The target is the plasmid stabilization protein from the Parcubacteria group, shown here as what may be one domain of it: MKIIFHRDFHKRYEKMRPSEQKRTDERIRIFQQNRSHPILNNHTLSYPYEGCRSINITGDLRAVFREIAPDVIRFIIAGTHAELYE
The starting binder is a nanobody, numbered sequentially along the chain: QVQLVESGGGVVQTGDSLMLSCTVSGHTFSKYSAGWFRQTPRKQREFVAAIGGSSGVAIYGNSVKGRFTVSRDNAKNMVYLRMNSLKPEDTAVYFCAVRKRPILGSFEEEQYDYWGQGTQVTVSS

In silico complex, binder last:
């Protein structure tokens, strides 16, 4: 599995608290091993993120991604529920 | 513009331990994730370990999990690889590498931006 990060994901990650960065790295590691792991709550998204999926990081912090090619994942943005949906 | 220098390689016996060090030049080292790779004479570079920028989260290649530990000291701009229970199969040139993003991400070598010149580790039976 190949994982790439959109510039917007990098920007948000760099603003996370150290504990949130740690949890993000841990969840992405779990995702690489088993994208269906229950702790991730990996699920499809609807408007405005049609075609994307979400995994849980901590609290209401989420990572939004899509499969852009077979076994190639791009993480597009991270944010709290409020940040993603306003 | 980032320079990496590995040290601590050498010749050891099977079962020995060894610690490799990597000095990373530049500012804001915590904004880089770091990794260790190794290459044998058969020319395949193998992922060994990686560690996130400020998160300290580590991942390991299957062949070294449970035996090797990656760590970092952001104040000293250092990355370490402690290798325990060394086997002849661990004989390789070991490279440290960094990526311009603190997020751990994946472990493909093409995602690393700067590389050291490598240090030889030889494990005799």
């Amino acid at each position: 599995m190949k994982i790439i990060f959109h510039r917007d994901f990098h920007k948000r990650y760099e603003k996370m608290r150290p504990s949130e960065q740690k949890r993000t790295d841990e969840r992405i590691r779990i995702f690489q091993q088993n994208r269906s792991h229950p702790i991730l709550n990996n699920h499809t998204l609807s408007y405005p993120y049609e075609g994307c999926r979400s995994i849980n990081i901590t609290g209401d912090l989420r990572a939004v991604f899509r499969e852009i090619a077979p076994d190639v994942i791009r993480f597009i943005i991270a944010g709290t529920h409020a940040e993603l949906y306003e | 513009q980032v320079q990496l220098v590995e040290s601590g390689g050498g010749v050891v016996q099977t079962g020995d331990s060894l610690m490799l060090s990597c000095t990373v030049s530049g500012h804001t080292f915590s904004k880089y994730s770091a990794g260790w790779f190794r290459q044998t004479p058969r020319k395949q570079r193998e992922f060994v370990a990686a560690i996130g920028g400020s998160s300290g989260v580590a991942i390991y290649g299957n062949s070294v999990k449970g035996r090797f530990t990656v760590s970092r000291d952001n104040a000293k701009n250092m990355v370490y690889l402690r290798m325990n229970s060394l086997k002849p199969e661990d004989t390789a040139v070991y490279f440290c590498a960094v990526r311009k993003r603190p997020i751990l991400g994946s472990f493909e070598e093409e995602q690393y931006d700067y590389w050291g010149q490598g240090t030889q580790v030889t494990v005799s039976s």
Every structure and every effect on binding described here is computed, and none has been measured.

In the binder's second binding loop, CDR2, Ser55 packs against the target's Lys22 and Asp25 and hydrogen-bonds to Asp25. What happens with the change Ser55 to Asp, which puts an acid in place of a small hydroxyl? The candidate is expected to reduce affinity, so the parent sequence stays as it is. The model finds no reliable placement for the new side chain. A likely reason is charge: two acids, Asp55 and the target's Asp25, would repel each other at close range.

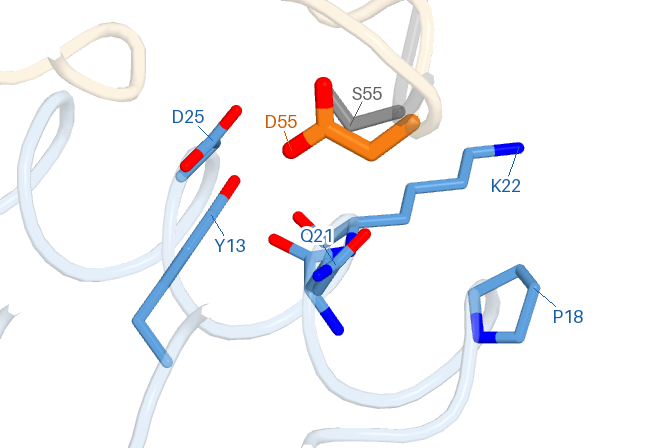
Ser55 to Asp, laid onto the earlier design's pose, with the old side chain gray, the new one orange and target residues including Lys22 and Asp25 blue. The close-ups each come from a single predicted structure, whose polar contacts are dashed; a bond that most other predictions lack is treated as absent in the text.

Gly105 sits in the long third loop, CDR3, where its backbone hydrogen-bonds to the target's Gln32. It has no side chain to offer. Does the change Gly105 to Arg, adding a long, charged one, help or hurt? This candidate is predicted to weaken binding, and the parent sequence is kept. Arg105 has no dependable position in the model. Perhaps so large a side chain disturbs a spot where the backbone itself lies close to the target.

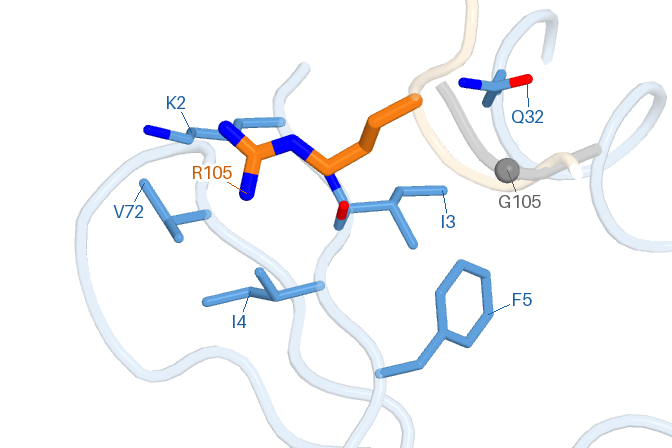
Gly105 to Arg, laid onto the earlier design's pose, with target residues including Phe5 and Gln32.

Two CDR2 residues now change together: Ser54 to His and Val57 to Glu. Ser54 hydrogen-bonds to the target's Gln21, while Val57 packs on Lys22, Asp25 and Glu26. How does the pair fare? It is less likely to bind, by the model, and neither change is carried forward. Both new side chains are left without a trustworthy pose. Glu57 would sit near two target acids, which may cost more than nearby Lys22 repays, but the pair does not show which change does the harm.

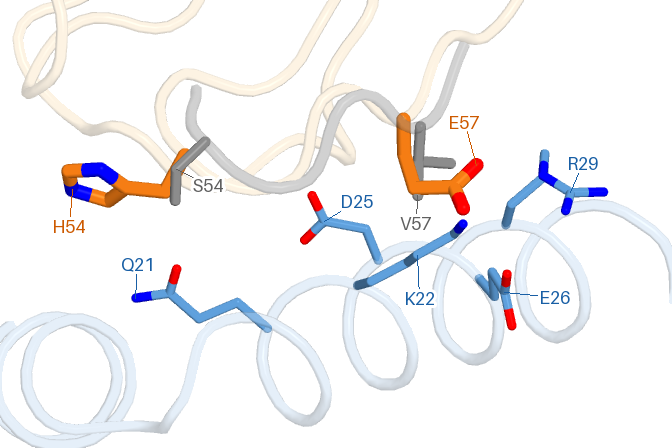
Ser54 to His and Val57 to Glu, with the target's Gln21, Lys22, Asp25, Glu26 and Arg29.

Pro102, in CDR3, packs against the target's Tyr13 and Glu14. Suppose it undergoes the change Pro102 to Leu, swapping a rigid ring for a flexible, greasy chain. Is the complex better or worse for it? The candidate is predicted to strengthen binding, and Leu102 joins the parent sequence. Leu102 packs on Tyr13 but no longer on Glu14. Elsewhere, the binder's Ser106 gains a hydrogen bond to the backbone of the target's Ile3, and Phe107 now packs on Gln32, while Val57 loses Lys22. A nonpolar side chain suits the aromatic Tyr13, and the new contacts nearby may add to the benefit.

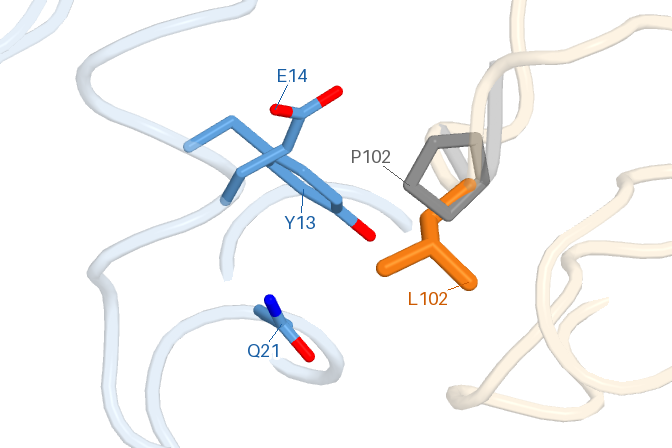
Pro102 to Leu, with the target's Tyr13, Glu14 and Gln21.

The next candidate brings tyrosine to two CDR3 positions: Ile103 to Tyr and Glu108 to Tyr. Ile103 packs among the target's Phe5, Phe9, Tyr13 and Ile28; Glu108 packs on Lys2 and forms a salt bridge with it. Can tyrosine take over both jobs? The pair is predicted to destabilize the complex badly, and the parent sequence is unchanged. Neither tyrosine settles into a believable position. One plausible cost is the loss of Glu108's negative charge opposite Lys2, though Ile103 changes at the same time and the blame cannot be divided.

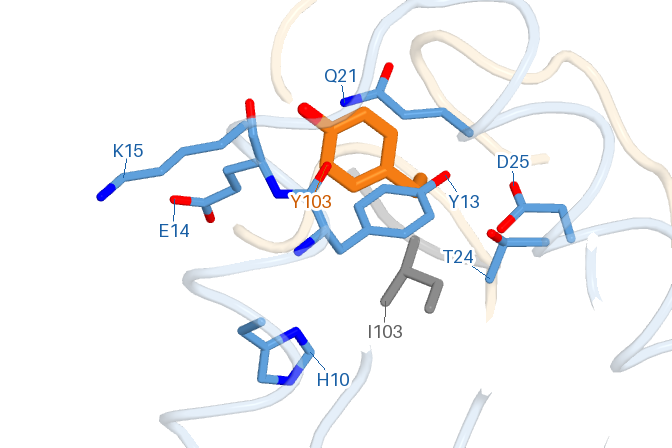
Ile103 to Tyr, laid onto the earlier design's pose, with target residues including His10, Tyr13 and Asp25.

What of a candidate that adds one charge and removes another, with Gly52 to Asp in CDR2 and Arg101 to Ile in CDR3? Gly52 only grazes the target's Asp25. Arg101 packs on His10 and forms a salt bridge with Glu14. Affinity is expected to fall sharply, and both changes are dropped. The model cannot place either new residue with confidence. Charge offers a reason on both sides: Asp52 would face another acid, and Ile101 cannot pair with Glu14. Which matters more remains open.

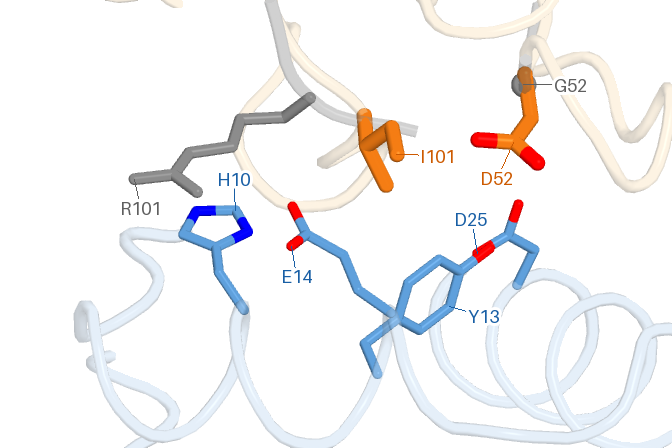
Gly52 to Asp and Arg101 to Ile, laid onto the earlier design's pose, with the target's His10, Tyr13, Glu14 and Asp25.

Consider Ile103 to Ser together with Gly105 to Arg. Ile103 still packs on the target's Phe5, Phe9, Tyr13 and Ile28, while Gly105 now makes only slight contact with Gln32. Would a small polar residue beside a large charged one serve as well? By the model, this candidate is much less likely to bind, and the parent sequence stands. Both replacements lack a clear pose. Serine is short and polar where the target offers mostly greasy surface, so lost packing is a fair guess. Arg105 also did poorly when tried alone.

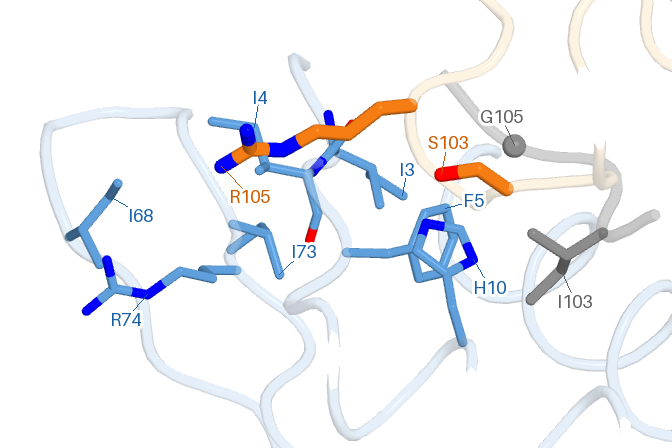
Ile103 to Ser and Gly105 to Arg, laid onto the earlier design's pose, with target residues including Ile3, Phe5 and His10.

Now Arg101 to Gly is paired with Gly105 to Phe, so one side chain vanishes as another appears. Arg101 holds its salt bridge to the target's Glu14 and packs on His10; Gly105 lightly touches Gln32. Does the exchange pay? It is expected to reduce affinity, and the parent sequence does not change. Neither Gly101 nor Phe105 is placed reliably. Glycine gives up the positive charge opposite Glu14, which probably hurts, but the effect of Phe105 cannot be separated from it.

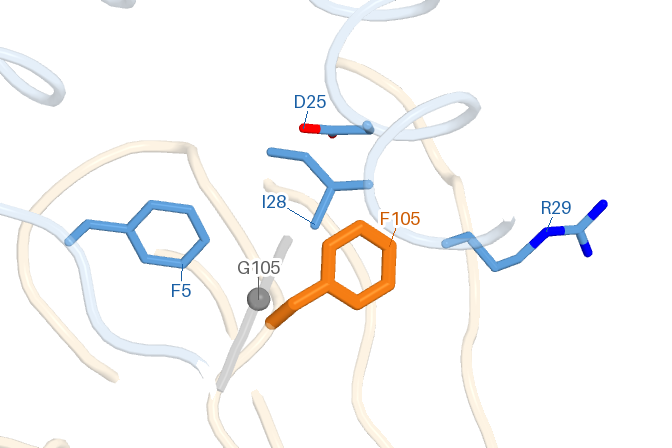
Gly105 to Phe, with the target's Phe5, Asp25, Ile28 and Arg29.

Return to Ser55, which packs on the target's Lys22 and Asp25 and hydrogen-bonds to Asp25. If the change is Ser55 to Gly, leaving no side chain at all, how much is at stake? A great deal: the candidate is predicted to weaken binding strongly, and Ser55 remains. The model gives no firm pose at this position. Since this is the only change, the likely explanation is simple: glycine has no hydroxyl with which to keep the hydrogen bond to Asp25.

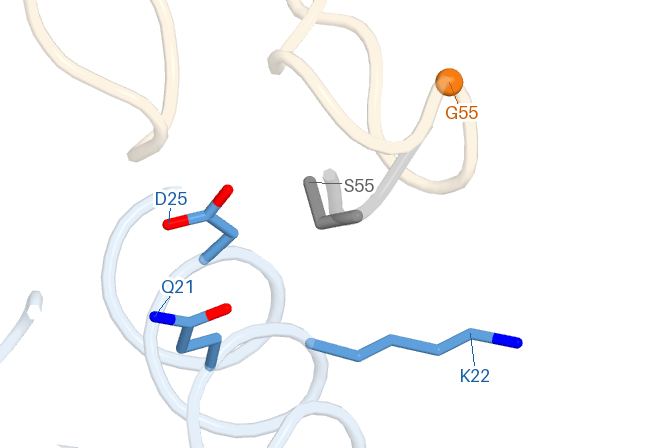
Ser55 to Gly, laid onto the earlier design's pose, with the target's Gln21, Lys22 and Asp25.

Two neighbors in CDR3 change next: Leu102 to Phe and Ile103 to Pro. Leu102 packs on the target's Tyr13, and Ile103 on Phe5, Phe9, Tyr13 and Ile28. All four side chains, old and new, are nonpolar, so is the swap harmless? The model says no: the pair is predicted to destabilize the complex severely, and the parent sequence is retained. Neither new residue finds a secure position. Proline is rigid and may not let the loop keep its shape, though Phe102 could share the blame.

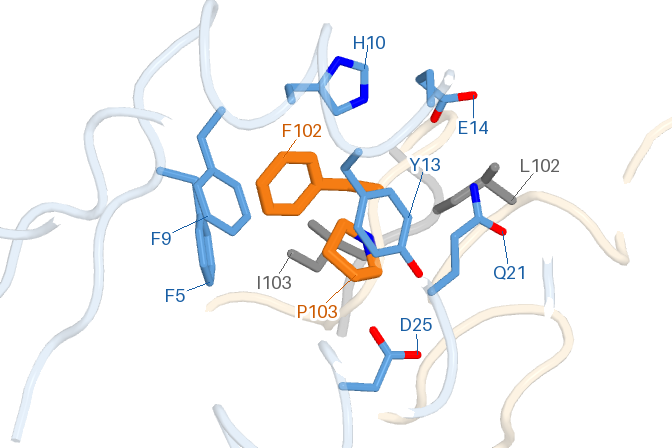
Leu102 to Phe and Ile103 to Pro, with target residues including Phe5, Phe9, Tyr13 and Glu14.

What follows from Ser54 to Thr in CDR2 combined with Ser106 to Gly in CDR3? Ser54 hydrogen-bonds to the target's Gln21, and Ser106 to the backbone of Ile3. The candidate is expected to enhance affinity, and both changes enter the parent sequence. Thr54 keeps the hydrogen bond to Gln21. Gly106 loses the one to Ile3 and merely skims Gln32. On contacts alone this looks like a small loss, so they do not explain the gain, and nothing here shows which change earns it.

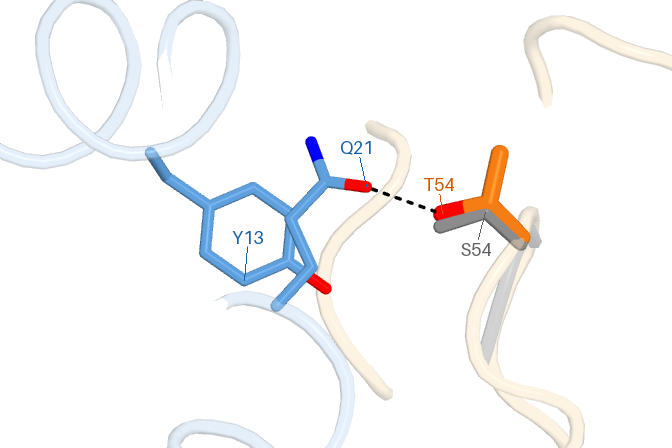
Ser54 to Thr, with the target's Tyr13 and Gln21.

The following pair lies at the margin of the interface: Ser33 to Pro in CDR1 and Arg99 to Lys at the start of CDR3. Ser33 makes no lasting contact with the target, and Arg99 only brushes Phe5 and His10. Can such changes matter? They are predicted to strengthen binding greatly, and both are carried forward. Yet neither Pro33 nor Lys99 holds a steady contact. Instead, Thr54 now packs on the target's Pro18, giving up its hydrogen bond to Gln21, and Leu102 packs on Glu14 as well as Tyr13. These modest shifts hardly account for so large an effect, and the two changes are not separated.

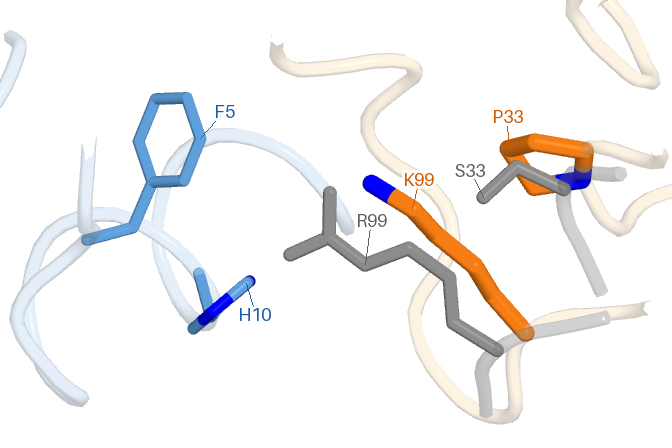
Ser33 to Pro and Arg99 to Lys, with the target's Phe5 and His10.

Back in CDR2, Val57 to Phe is joined by Ala58 to Thr. Val57 packs on the target's Asp25, Glu26 and Arg29, and the backbone of Ala58 hydrogen-bonds to Arg29. Does a larger aromatic surface help here? The candidate is less likely to bind, by the model, and the parent sequence is kept. Phe57 touches Asp25 and Glu26 but not Arg29, and Thr58 has no steady contact. Thr54 regains Gln21 but leaves Pro18, Ser55 no longer packs on Asp25, and Arg29 picks up a backbone hydrogen bond from Tyr60 and packing from Phe107. The bulk of Phe57 may be what shifts the loop, but Thr58 changes too.

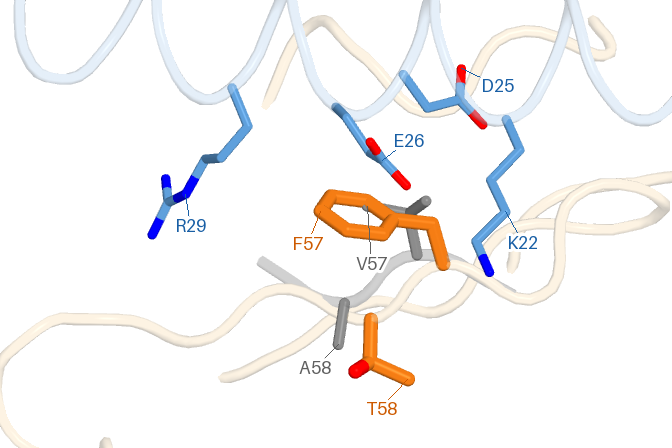
Val57 to Phe and Ala58 to Thr, with the target's Lys22, Asp25, Glu26 and Arg29.

Leu104, in CDR3, packs on the target's Asp25 and hydrogen-bonds to it through its backbone. Would the single change Leu104 to His, which offers a polar ring beside an acid, improve matters? It is predicted to weaken binding by a wide margin, so Leu104 stays. His104 still packs on Asp25, but the backbone hydrogen bond is gone. Ile103 gains packing on Ile28, and Val57 loses Glu26. The lost hydrogen bond is a reasonable suspect.

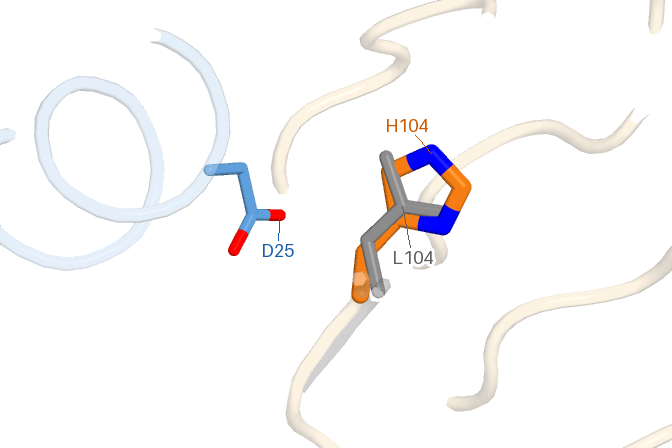
Leu104 to His, with the target's Asp25.

Another CDR3 pair is Phe107 to Asn and Glu108 to Tyr. Phe107 packs on the target's Gln32. Glu108 packs on Lys2 and Ile3 and hydrogen-bonds to the backbone of Ile3. What does the exchange bring? Reduced affinity is expected, and the parent sequence survives intact. Asn107 makes no steady contact. Tyr108 packs on Lys2 and hydrogen-bonds to the backbones of Met1 and Lys2, so it is far from idle. The loss of an acid beside the basic Lys2 may outweigh those bonds, or the missing Phe107 may matter more.

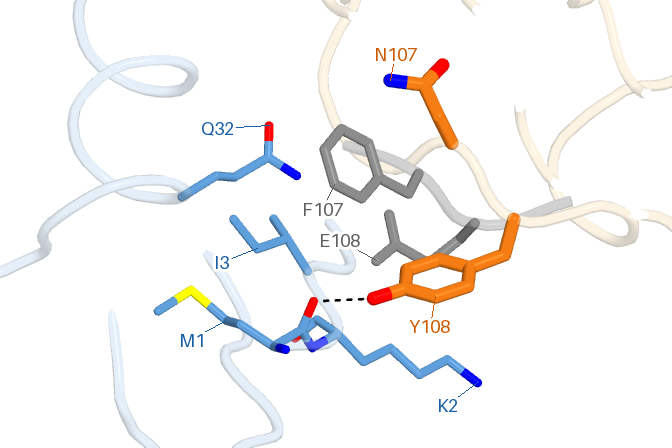
Phe107 to Asn and Glu108 to Tyr, with the target's Met1, Lys2, Ile3 and Gln32.

How does the interface take Val57 to Asp in CDR2 with Ile103 to Thr in CDR3? Val57 packs on the target's Asp25, Glu26 and Arg29, and Ile103 on Phe5, Phe9 and Tyr13. Very poorly: the pair is predicted to destabilize the complex to a large degree, and neither change is adopted. No convincing pose emerges for either residue. Asp57 would bring negative charge toward two target acids, and Thr103 is more polar than its greasy surroundings favor. Either could be at fault.

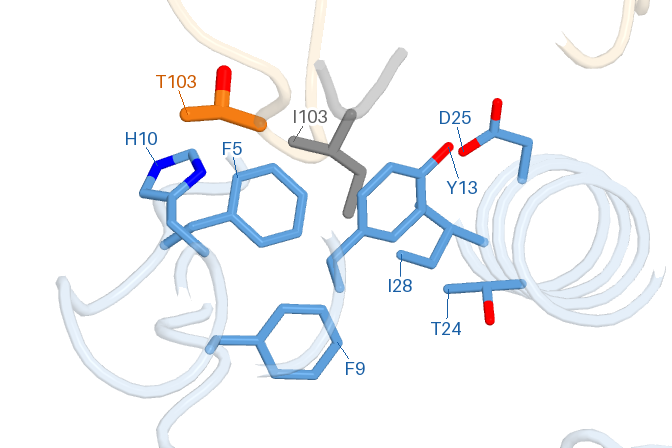
Ile103 to Thr, laid onto the earlier design's pose, with target residues including Phe5, Phe9 and Tyr13.

Leu104 to Arg and Gly106 to Leu are tried together. Leu104 packs on the target's Asp25 and gives it a backbone hydrogen bond; Gly106 barely reaches Gln32. Since arginine carries the charge opposite to Asp25's, should this candidate gain? The model expects a large drop in affinity, and the parent sequence remains. Neither new side chain is placed dependably. Opposite charge alone evidently does not rescue the pair in the model, and added bulk at both sites may be the trouble.

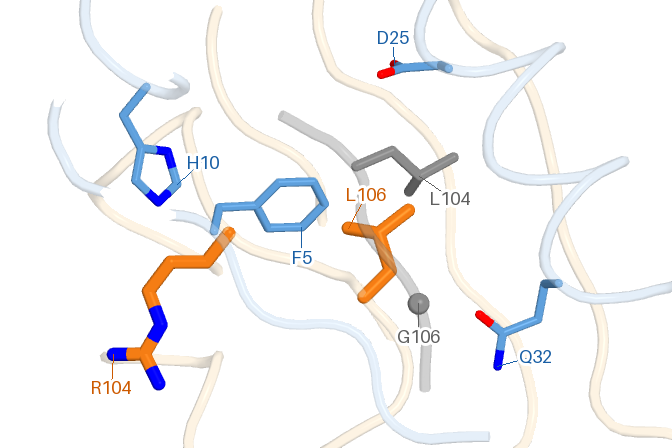
Leu104 to Arg and Gly106 to Leu, laid onto the earlier design's pose, with the target's Phe5, His10, Asp25 and Gln32.

Gly105 now lightly touches the target's Phe5 and Ile28. With the single change Gly105 to Tyr, a broad aromatic ring arrives. Do more contacts mean a better binder? Not by this prediction: the candidate is less likely to bind, and Gly105 is retained. Tyr105 packs on Ile3, Phe5, Ile28, Arg29 and Gln32, an impressive set. But Val57 loses its packing on Glu26, and Leu104 its backbone hydrogen bond to Asp25. The large ring may win its own contacts at its neighbors' expense.

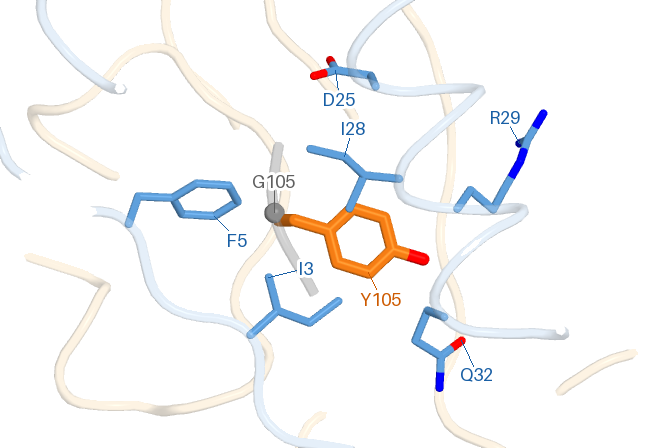
Gly105 to Tyr, with the target's Ile3, Phe5, Asp25, Ile28, Arg29 and Gln32.

Finally, Ile103 to Met comes with Phe107 to Val, both conservative in polarity. Ile103 packs on the target's Phe5, Phe9 and Tyr13, and Phe107 on Gln32. Is nonpolar character enough? The pair is expected to reduce affinity, and the parent sequence is unchanged. Met103 keeps all three contacts, but Val107 hardly meets Gln32, and Thr54 no longer packs on Pro18. The smaller Val107 probably covers less of the target, although Met103 may also fit less well.

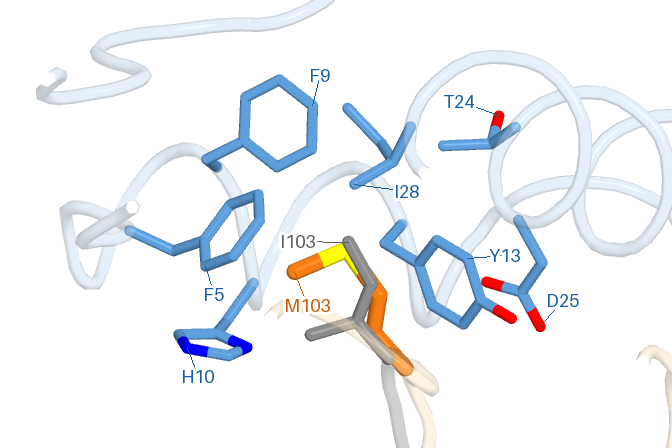
Ile103 to Met, with target residues including Phe5, Phe9, Tyr13 and Ile28.

Which sequence is best overall? It is the parent sequence as it now stands, with Ser33 to Pro, Ser54 to Thr, Arg99 to Lys, Pro102 to Leu and Ser106 to Gly. It is predicted to bind far better than the starting binder: QVQLVESGGGVVQTGDSLMLSCTVSGHTFSKYPAGWFRQTPRKQREFVAAIGGTSGVAIYGNSVKGRFTVSRDNAKNMVYLRMNSLKPEDTAVYFCAVKKRLILGGFEEEQYDYWGQGTQVTVSS

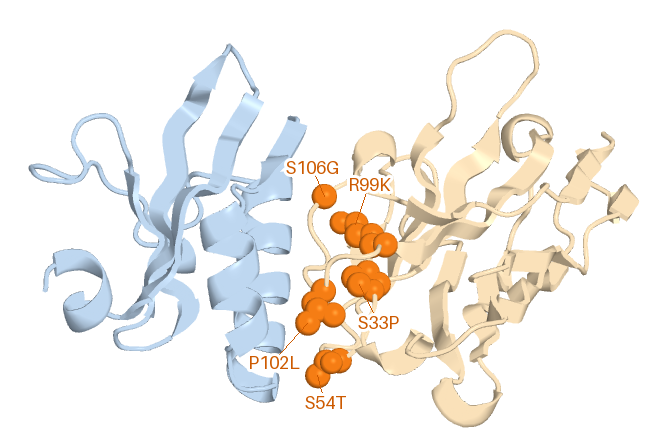
The whole final complex, with the target pale blue, the binder pale orange and the side chains that differ from the start shown as orange spheres.

What, then, does this target want from a binder? The predictions favor a greasy CDR3 center: isoleucine at 103 against the target's Phe5, Phe9 and Tyr13, and leucine at 102 against Tyr13. Every replacement tried at 103 does worse, though always alongside another change. Leucine at 104 also looks important, since histidine alone is costly there.

Around that center, charge should complement the target. Arginine at 101 faces Glu14, and glutamate at 108 lies by Lys2; their replacements all do worse, but only in pairs. In CDR2, position 55 wants a small hydroxyl beside Asp25, as both aspartate and glycine fail there on their own. Valine at 57 is favored over glutamate, aspartate and phenylalanine, again only in pairs. Phenylalanine at 107 seems useful against Gln32, with the same doubt.

Glycine suits 105: arginine and tyrosine each do worse there alone, even though tyrosine gains many contacts. The gains from threonine at 54 with glycine at 106, and from proline at 33 with lysine at 99, belong to the pairs and are not explained by contacts. The things to avoid are extra acids near Asp25 and Glu26, polar residues at 103, bulk at 105, and judging a change by its own new contacts while ignoring what its neighbors lose.